The starting design was a nanobody that lay against its target, a helix-turn-helix DNA binding domain protein from Caudoviricetes, mainly through its CDR3 loop.

Target sequence: MTKKAKSIQAERDTSTSKLQQKTLRNAYRHGMTWDDDEVSLLVNGIQKDQTTFEMAMALGRSYYSVQGARAHVRFAMDHINVIRKAAK

Starting nanobody: QVQLVETGGGLVQAGGSLRLSCAASGRTFSLIRIAWFRQAPGTEREFVALIDRGGDTDYADSVKGRFVISRDNDKNMAYLQMNSLKSEDTAIYYCGAGYGSGIEYGDDPGVYPYWGQGTQVTVSS

The predicted pose of the binder on its target:
């Protein structure tokens, strides 16, 4: 079985600090405000079970930036019924 | 956001040539990586070729030496020149775009959040 070093699947055992370094080289959107399109892509990626690394590469953002954004989205989704009821 | 439209598909005899175009609109074209994938009925989407922001390219082994990817940043266009076509090249060809750079991981469809609708290429014997 040949394992490609450049495959996304080959990175499943790579430490998060190494994944952060790999994505930083690609993160030309780093520090930029998340627009609605990016947030939509993030939500769709969660629903499709895309990994944090895949989404970081797709969005041009660092691993830790996407990891944090995913946590915020999951928090909002876990509480969506309470949030919706509180909003008029 | 990036919107993509493929053109140039059609019917061609084996051994012939065809040029596919991918027109992009939206965010700055020079900042995106463009790839071509293809899908035959009953198969998964297969990587064909990519070109990164700086012009570096990569190809699937099955098309090396026959296909050439290029980009024209002034026209917001990417192209796939397909030569020496075989019946095995028959598929719907899709262009994809993403914000990754370089060729690393560029053969994974998951790194391209934007896709066109596809254009059919049919190679007859």
């Amino acid at each position: 079985m040949t394992k490609k070093a450049k495959s996304i699947q080959a990175e499943r055992d790579t430490s998060t600090s190494k994944l952060q370094q790999k994505t930083l080289r690609n993160a030309y959107r780093h520090g930029m405000t998340w627009d609605d399109d990016e947030v939509s892509l993030l939500v769709n990626g969660i629903q499709k079970d895309q990994t944090t690394f895949e989404m970081a590469m797709a969005l041009g953002r660092s691993y830790y930036s996407v990891q944090g954004a995913r946590a915020h989205v999951r928090f909002a989704m876990d509480h969506i019924n309470v949030i919706r009821k509180a909003a008029k | 956001q990036v919107q993509l439209v493929e053109t140039g598909g059609g019917l061609v005899q084996a051994g012939g040539s065809l040029r596919l175009s991918c027109a992009a609109s939206g965010r700055t074209f020079s900042l995106i990586r463009i790839a071509w994938f293809r899908q035959a009925p009953g198969t998964e989407r297969e990587f064909v070729a990519l070109i990164d922001r700086g012009g570096d390219t990569d190809y699937a082994d099955s098309v090396k030496g026959r296909f050439v990817i290029s980009r024209d940043n002034d026209k917001n266009m990417a192209y796939l020149q397909m030569n020496s076509l075989k019946s095995e090249d028959t598929a719907i060809y899709y262009c994809g775009a993403g914000y990754g750079s370089g060729i690393e991981y560029g053969d994974d469809p998951g790194v391209y959040p934007y896709w066109g609708q596809g254009t059919q290429v049919t190679v007859s014997s």

Residues are numbered sequentially along each chain, not by an antibody scheme. In CDR3, Y99 rested on target Y28 and L59, the G100 backbone hydrogen-bonded to that of target M57, and Y105 lay along target K6, S7, I8, E11 and F53. Further along the loop, V111, P113 and Y114 together covered target I8, L41, M57 and A58. From CDR1 and CDR2, L31 and R53 met target Y28, while R27 formed a salt bridge with target D35. All structures and effects on binding described here were computed, not measured. Each mutant was made from, and compared with, the best design up to that point, called the parent sequence.

The first swap, V111F, enlarged a CDR3 valine that touched target I8 and M57. In terms of predicted binding, it left the nanobody on par with the parent sequence and was not kept. The ring reached target F53, E54 and M57, but the pose shifted. Binder Y99 and D107 gained contacts while Y105 came away from target K6, S7 and I8, so gains and losses may have cancelled.

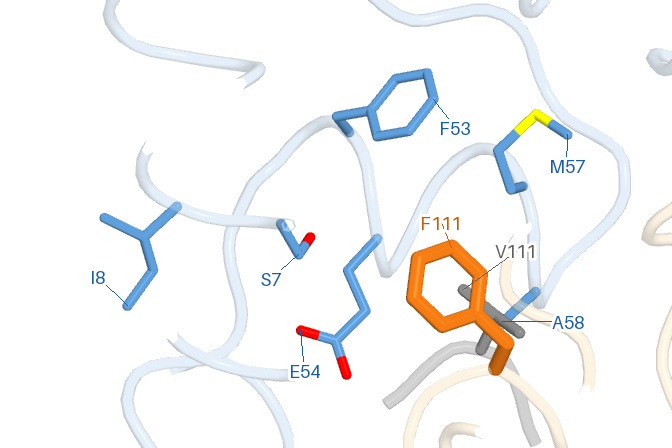
V111F beside target I8, F53, E54 and M57, with the old side chain in gray, the new one in orange and target residues in blue. Each close-up shows one of several predicted models, with close polar atoms joined by dashes; the text goes by what most predictions agree on, which may be fewer bonds.

G100E/P113T changed the glycine bonded to the target M57 backbone and the proline resting on target L41 and A58. This mutant was predicted to bind less tightly than the parent sequence and was dropped. It could not be placed reliably on the target. A glutamate may fit poorly where two backbones meet, although the swaps were not separated.

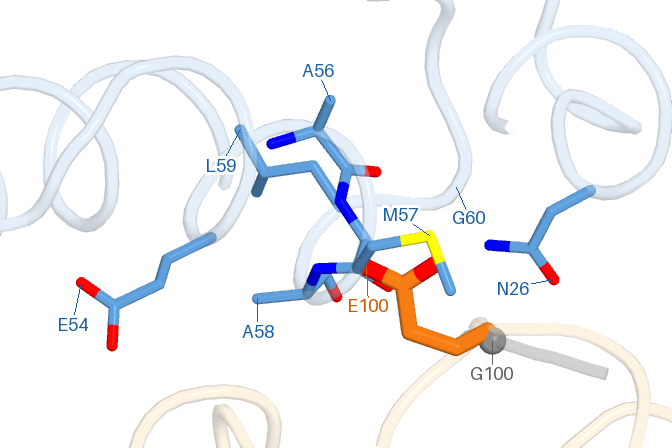
G100E, laid onto the earlier pose, near target N26, M57 and A58.

E104D shortened a CDR3 glutamate that only grazed target K6, K22, R25 and M57. Once it was introduced, the modelled interaction strengthened, and this mutant became the parent sequence. The aspartate lay against target K6 and hydrogen-bonded to its backbone, while binder I103 gained contact with target A5 and D108 with target E54. The shorter side chain probably held its polar end at a better distance from that backbone.

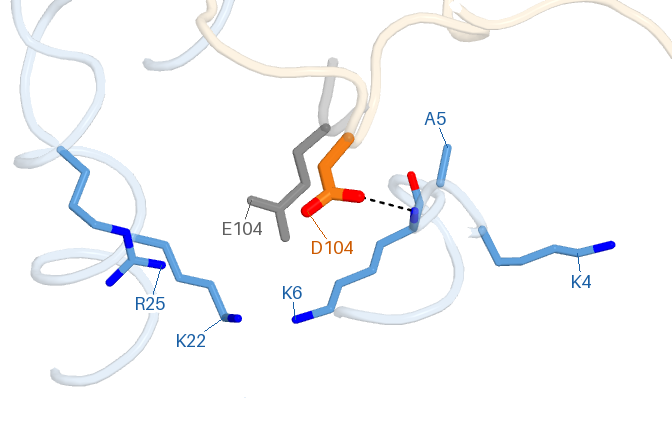
E104D with target K4, A5, K6, K22 and R25.

G100L/P113E again altered the glycine at target M57 and the proline over target L41 and A58. Binding was expected to be far weaker than that of the parent sequence, and no dependable pose emerged. Leucine may have crowded the backbone pairing, or glutamate may have been ill suited to a nonpolar patch.

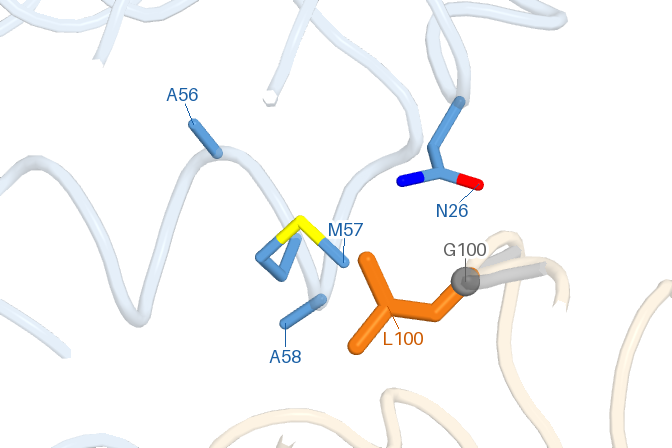
G100L, laid onto the earlier pose, near target N26, A56, M57 and A58.

L31I/Y105W changed a CDR1 leucine touching target Y28 and a central CDR3 tyrosine. In the parent sequence, Y105 contacted target K6, S7, I8, F53 and M57 and hydrogen-bonded to target E11 and the K6 backbone. With both swaps applied, predicted binding weakened greatly, and the model found no convincing placement. Tryptophan is bulkier and lacks the tyrosine hydroxyl, which could explain the loss, but a share for L31I could not be excluded.

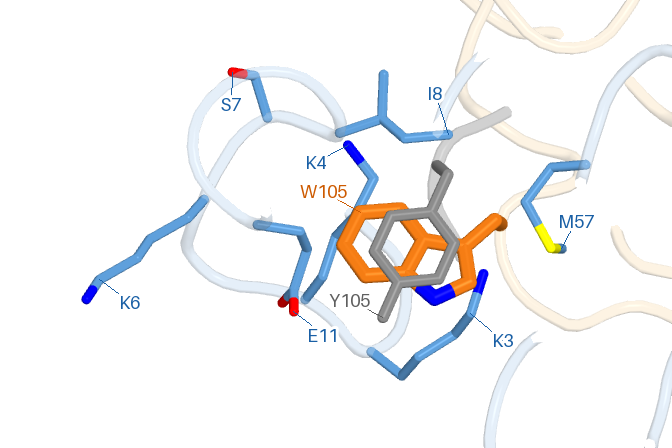
Y105W among target K6, S7, I8, E11 and M57.

D108N removed the charge from a CDR3 aspartate that touched target I8 and sat close to the like-charged target E54. The swap left predicted affinity about the same and was not kept. The asparagine stayed against I8 and hydrogen-bonded to E54. This looked like better chemistry, yet it brought no clear gain on its own.

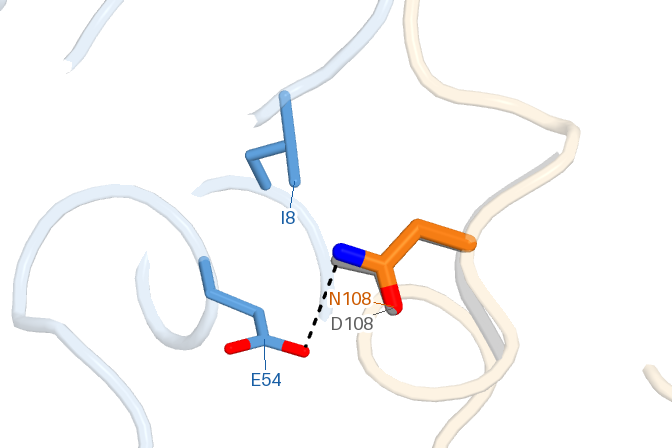
D108N with target I8 and E54.

L31V/Y99F trimmed the leucine on target Y28 and removed the hydroxyl from the tyrosine on target Y28 and L59. This mutant was predicted to bind about as well as the parent sequence, which remained in place. Valine scarcely reached Y28, whereas phenylalanine preserved both ring contacts and made a backbone hydrogen bond with target A58. The hydroxyl at 99 and close packing at 31 therefore seemed dispensable, at least together.

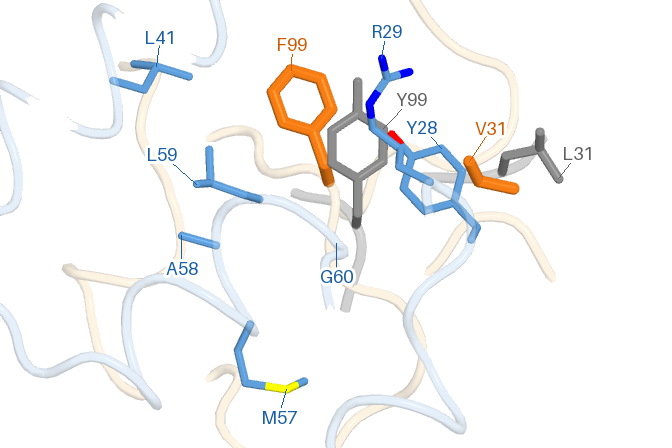
Y99F and L31V near target Y28, R29, A58 and L59.

Y105E put an acid in place of the ring that lay among target I8, F53 and M57 and bonded to target E11. Taken alone, this swap was predicted to make the nanobody bind far less tightly than the parent sequence, with no trustworthy pose. The loss could be assigned to position 105, where glutamate probably gave up the nonpolar packing and brought a negative charge close to E11.

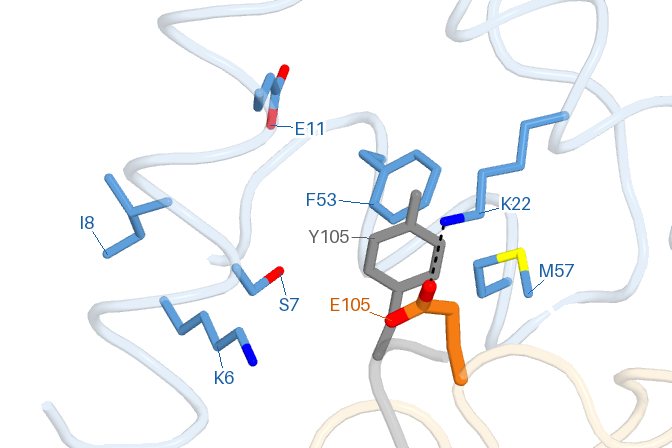
Y105E among target K6, I8, E11, F53 and M57.

R27N/G98S replaced the CDR1 arginine, paired with target D35 but close to the like-charged target R29, and a CDR3 glycine that brushed target A58. With these in place, the computed interaction weakened sharply, and the binder had no settled position. Either the lost salt bridge or a side chain at the base of CDR3 could have been responsible.

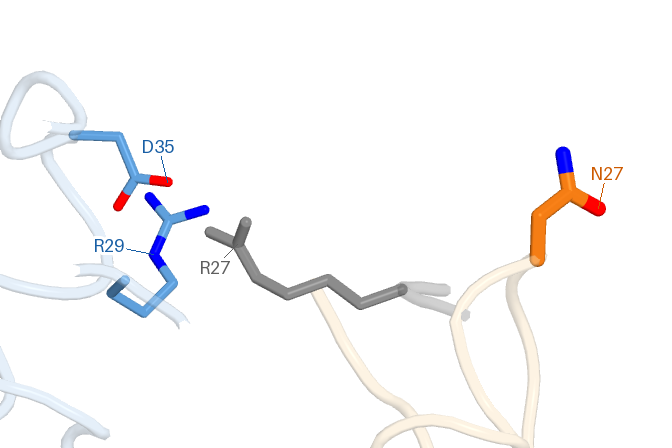
R27N, laid onto the earlier pose, near target R29 and D35.

G110K/P113L enlarged the CDR3 glycine whose backbone bonded to target Q50 and the proline on target L41 and A58. Expected binding was on par with that of the parent sequence, and neither swap was retained. Lysine kept the Q50 bond and lay against target E54, while leucine added target L59 to the proline's contacts. Binder V111 touched target I8, but D108 lost its contact with E54. Both positions apparently had room for more bulk without profiting from it.

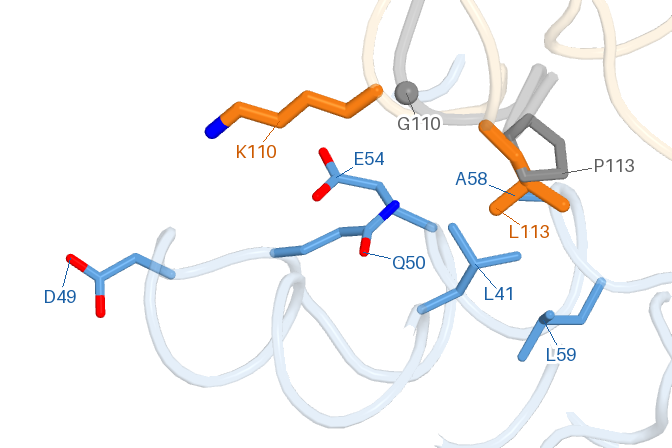
G110K and P113L near target L41, Q50, E54, A58 and L59.

Y99F/Y105R changed both the tyrosine on target Y28 and L59 and the one beside target I8, E11 and F53. Modelled binding fell far below that of the parent sequence, and no reliable complex was obtained. Because Y99F had been tolerated alongside L31V, Y105R was the likelier cause. Arginine could in principle pair with E11, but it probably could not replace the fit of the tyrosine ring.

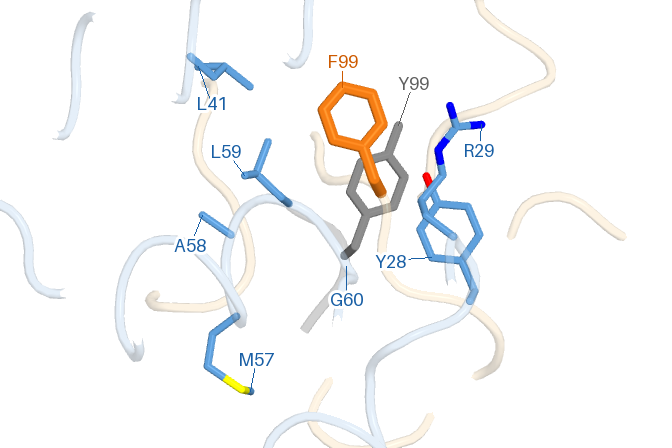
Y99F near target Y28, R29, L59 and G60.

R27K exchanged the arginine between target D35 and R29 for another basic residue. Predicted affinity stayed about the same, and the parent sequence was unchanged. The lysine made no lasting contact with the target; binder Q1 also left target D37, while V111 gained target I8. The salt bridge thus appeared to be worth little, perhaps because repulsion from R29 offset it. This shifted suspicion for the R27N/G98S result toward G98S.

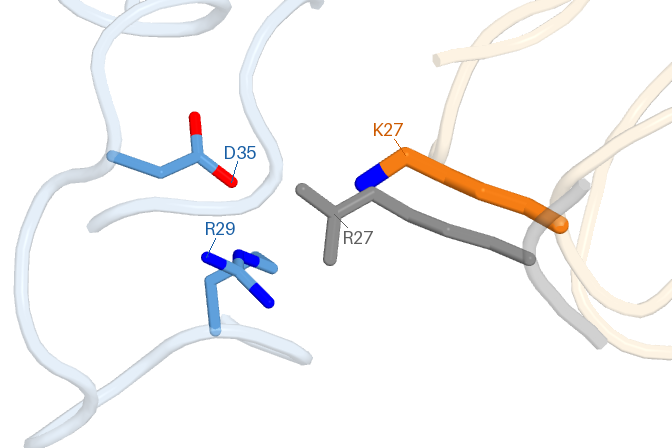
R27K with target R29 and D35.

D108N/P113A combined the amide swap next to target I8 and E54 with a replacement for the proline on target L41 and A58. In terms of predicted binding, this mutant was far superior and became the parent sequence. N108 hydrogen-bonded to E54, and A113 retained only the A58 contact. Elsewhere, binder R53 bonded to target Y28, the Y99 backbone bonded to that of target M57, and R27 touched target R29. Since D108N alone had been neutral, the gain presumably required P113A, by itself or in combination. A small residue without proline's ring may have let CDR3 settle more closely.

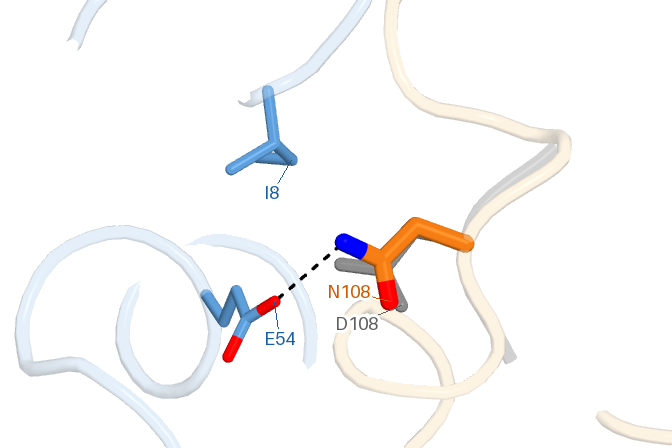
D108N, from the D108N/P113A mutant, with target I8 and E54.

D104N neutralised the aspartate that lay against target K6 and bonded to its backbone. This mutant was expected to bind about as tightly as the parent sequence and was not adopted. Asparagine made the same contacts, suggesting that length and hydrogen bonding mattered more here than negative charge.

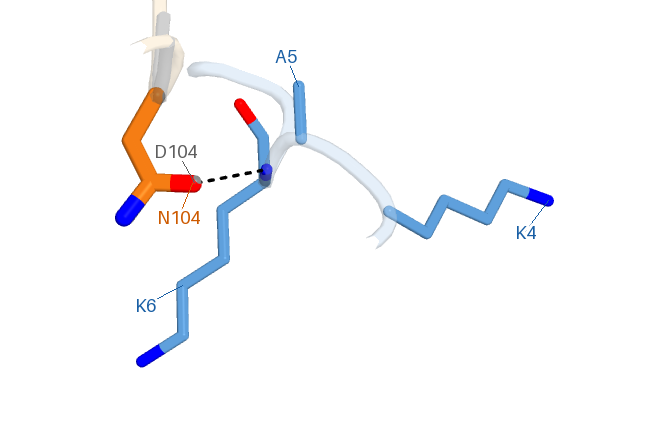
D104N with target K4, A5 and K6.

R27Y/Y99V replaced the arginine, which by then touched target R29 and paired with target D35 and D37, and the tyrosine spanning target Y28, R29, L59 and G60. The modelled interaction weakened, and the mutant was discarded. Y27 only skimmed R29 and D35. V99 kept L59 and G60 but lost Y28 and R29, and its backbone bond moved from target M57 to A58. Binder L31 also left Y28, and Y105 left M57. Loss of the ring at 99 was a plausible cause, although it was not isolated.

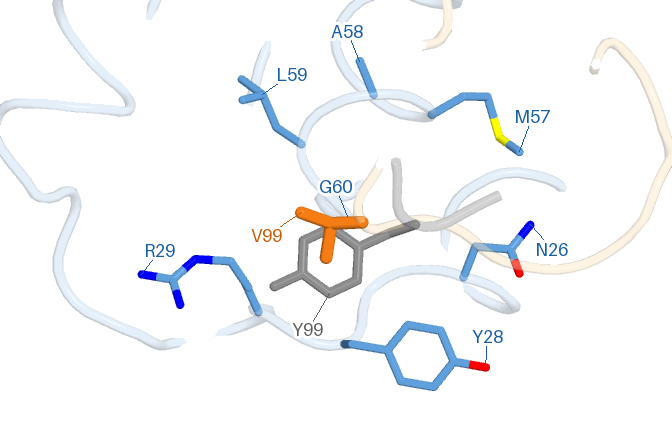
Y99V near target Y28, R29, M57, L59 and G60.

G100I added a branched side chain at the glycine bonded to the target M57 backbone. Binding was expected to be weaker than that of the parent sequence, so the glycine stayed. Isoleucine kept the bond and even rested against M57. However, the binder Y99 backbone lost its bond to M57 and gained one to target N26, and L31 lost target Y28. The added bulk probably displaced its neighbours, consistent with the poorer results of both earlier mutants at this position.

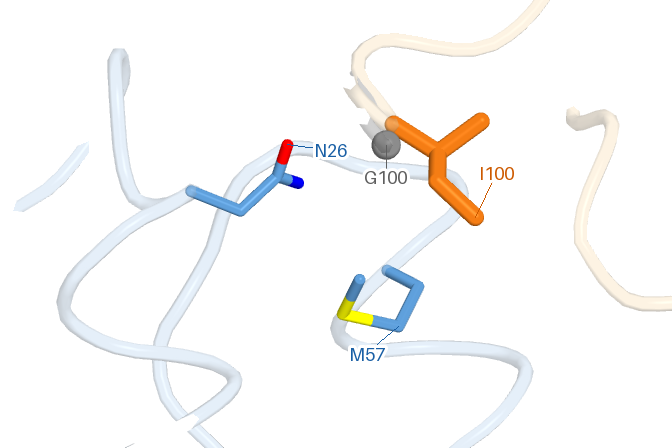
G100I with target N26 and M57.

V111Y/Y114R changed the valine, then on target E54 and M57, and the CDR3 tyrosine that bonded to target D37 and covered target L41. With these applied, predicted binding weakened greatly. Y111 added target F53, and R114 formed a salt bridge with D37 but left L41. The pose shifted, separating binder R27 from target R29 and D35, and I103 from target A5. As a ring at 111 had been tolerated earlier, losing the ring at 114 may have mattered more, although the extra hydroxyl at 111 could also have contributed.

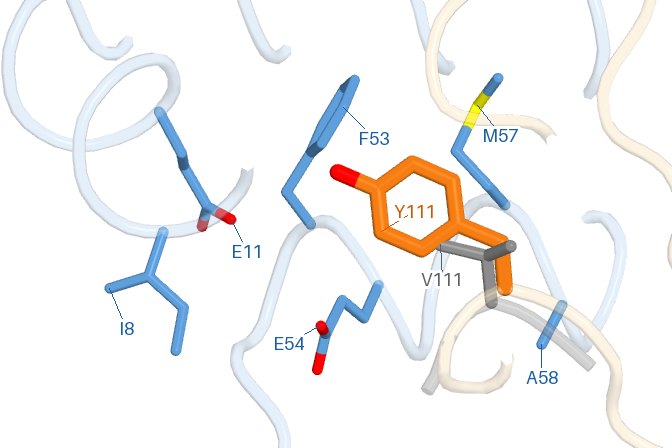
V111Y near target I8, F53, E54 and M57.

G98D/G110R placed charged side chains on the glycine that lightly touched target M57 and A58 and the one bonded to target Q50. Computed affinity dropped steeply, and the model gave no credible pose. Position 110 had accepted lysine, whereas both mutants that altered G98 fared badly. This pointed toward a need for glycine at 98, without establishing it.

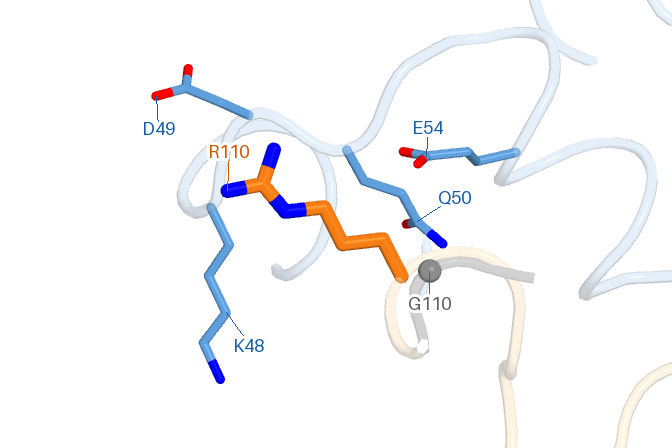
G110R, laid onto the earlier pose, near target K48, D49, Q50 and E54.

R27K/A113G replaced the arginine contacting target R29, D35 and D37 and removed the methyl group resting on target A58. This mutant was predicted to bind more tightly than the parent sequence and was carried forward. K27 had no persistent target contact, and G113 only grazed target L41 and A58. Contacts were also lost between binder Q1 and target D37, R53 and target Y28, and the S101 backbone and target N26, so the contacts did not explain the gain. R27K had been neutral in an earlier background, which hinted that further freedom at 113 helped.

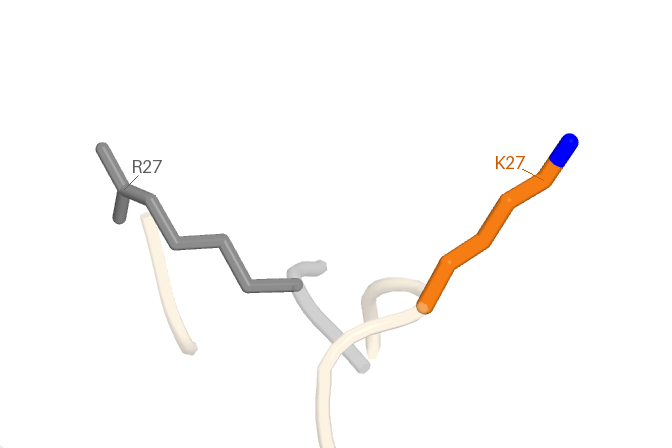
R27K, with the old binder laid onto the new pose and no target residue close enough to be drawn.

This mutant was the best design overall and differed from the start by R27K/E104D/D108N/P113G. It was predicted to bind far better than the starting nanobody, although its modelled interface was only moderately certain.

Final nanobody: QVQLVETGGGLVQAGGSLRLSCAASGKTFSLIRIAWFRQAPGTEREFVALIDRGGDTDYADSVKGRFVISRDNDKNMAYLQMNSLKSEDTAIYYCGAGYGSGIDYGDNPGVYGYWGQGTQVTVSS

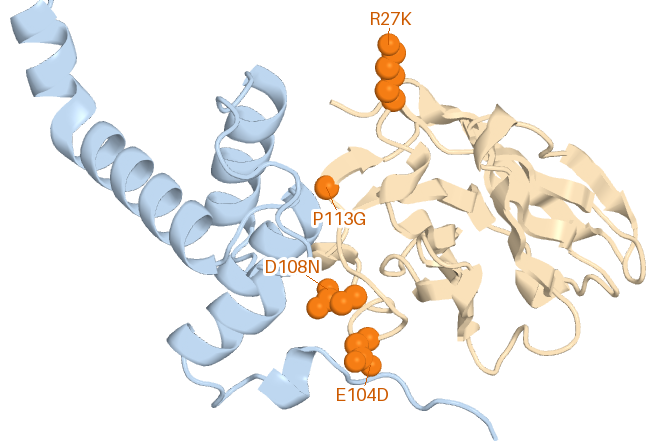
The final complex, with the target in pale blue, the binder in pale orange and the side chains that differ from the start as orange spheres.

The predictions favored an interface carried by CDR3. They called for tyrosine at binder position 105, packed among target I8, F53 and M57 and bonded to E11, and for glycine at 100 against the M57 backbone. An aromatic ring suited 99, over target Y28 and L59, and tyrosine seemed worth keeping at 114, over target L41. A short polar residue, aspartate or asparagine, suited 104 beside the target K6 backbone. Asparagine at 108 facing target E54 was favored in company with alanine or glycine at 113. Extra bulk at 110, 111 or 113 brought no predicted gain, and the salt bridge from 27 appeared unnecessary. The changes to avoid were replacing Y105, adding a side chain at 100 and, on less direct evidence, altering G98 or removing the rings at 99 and 114.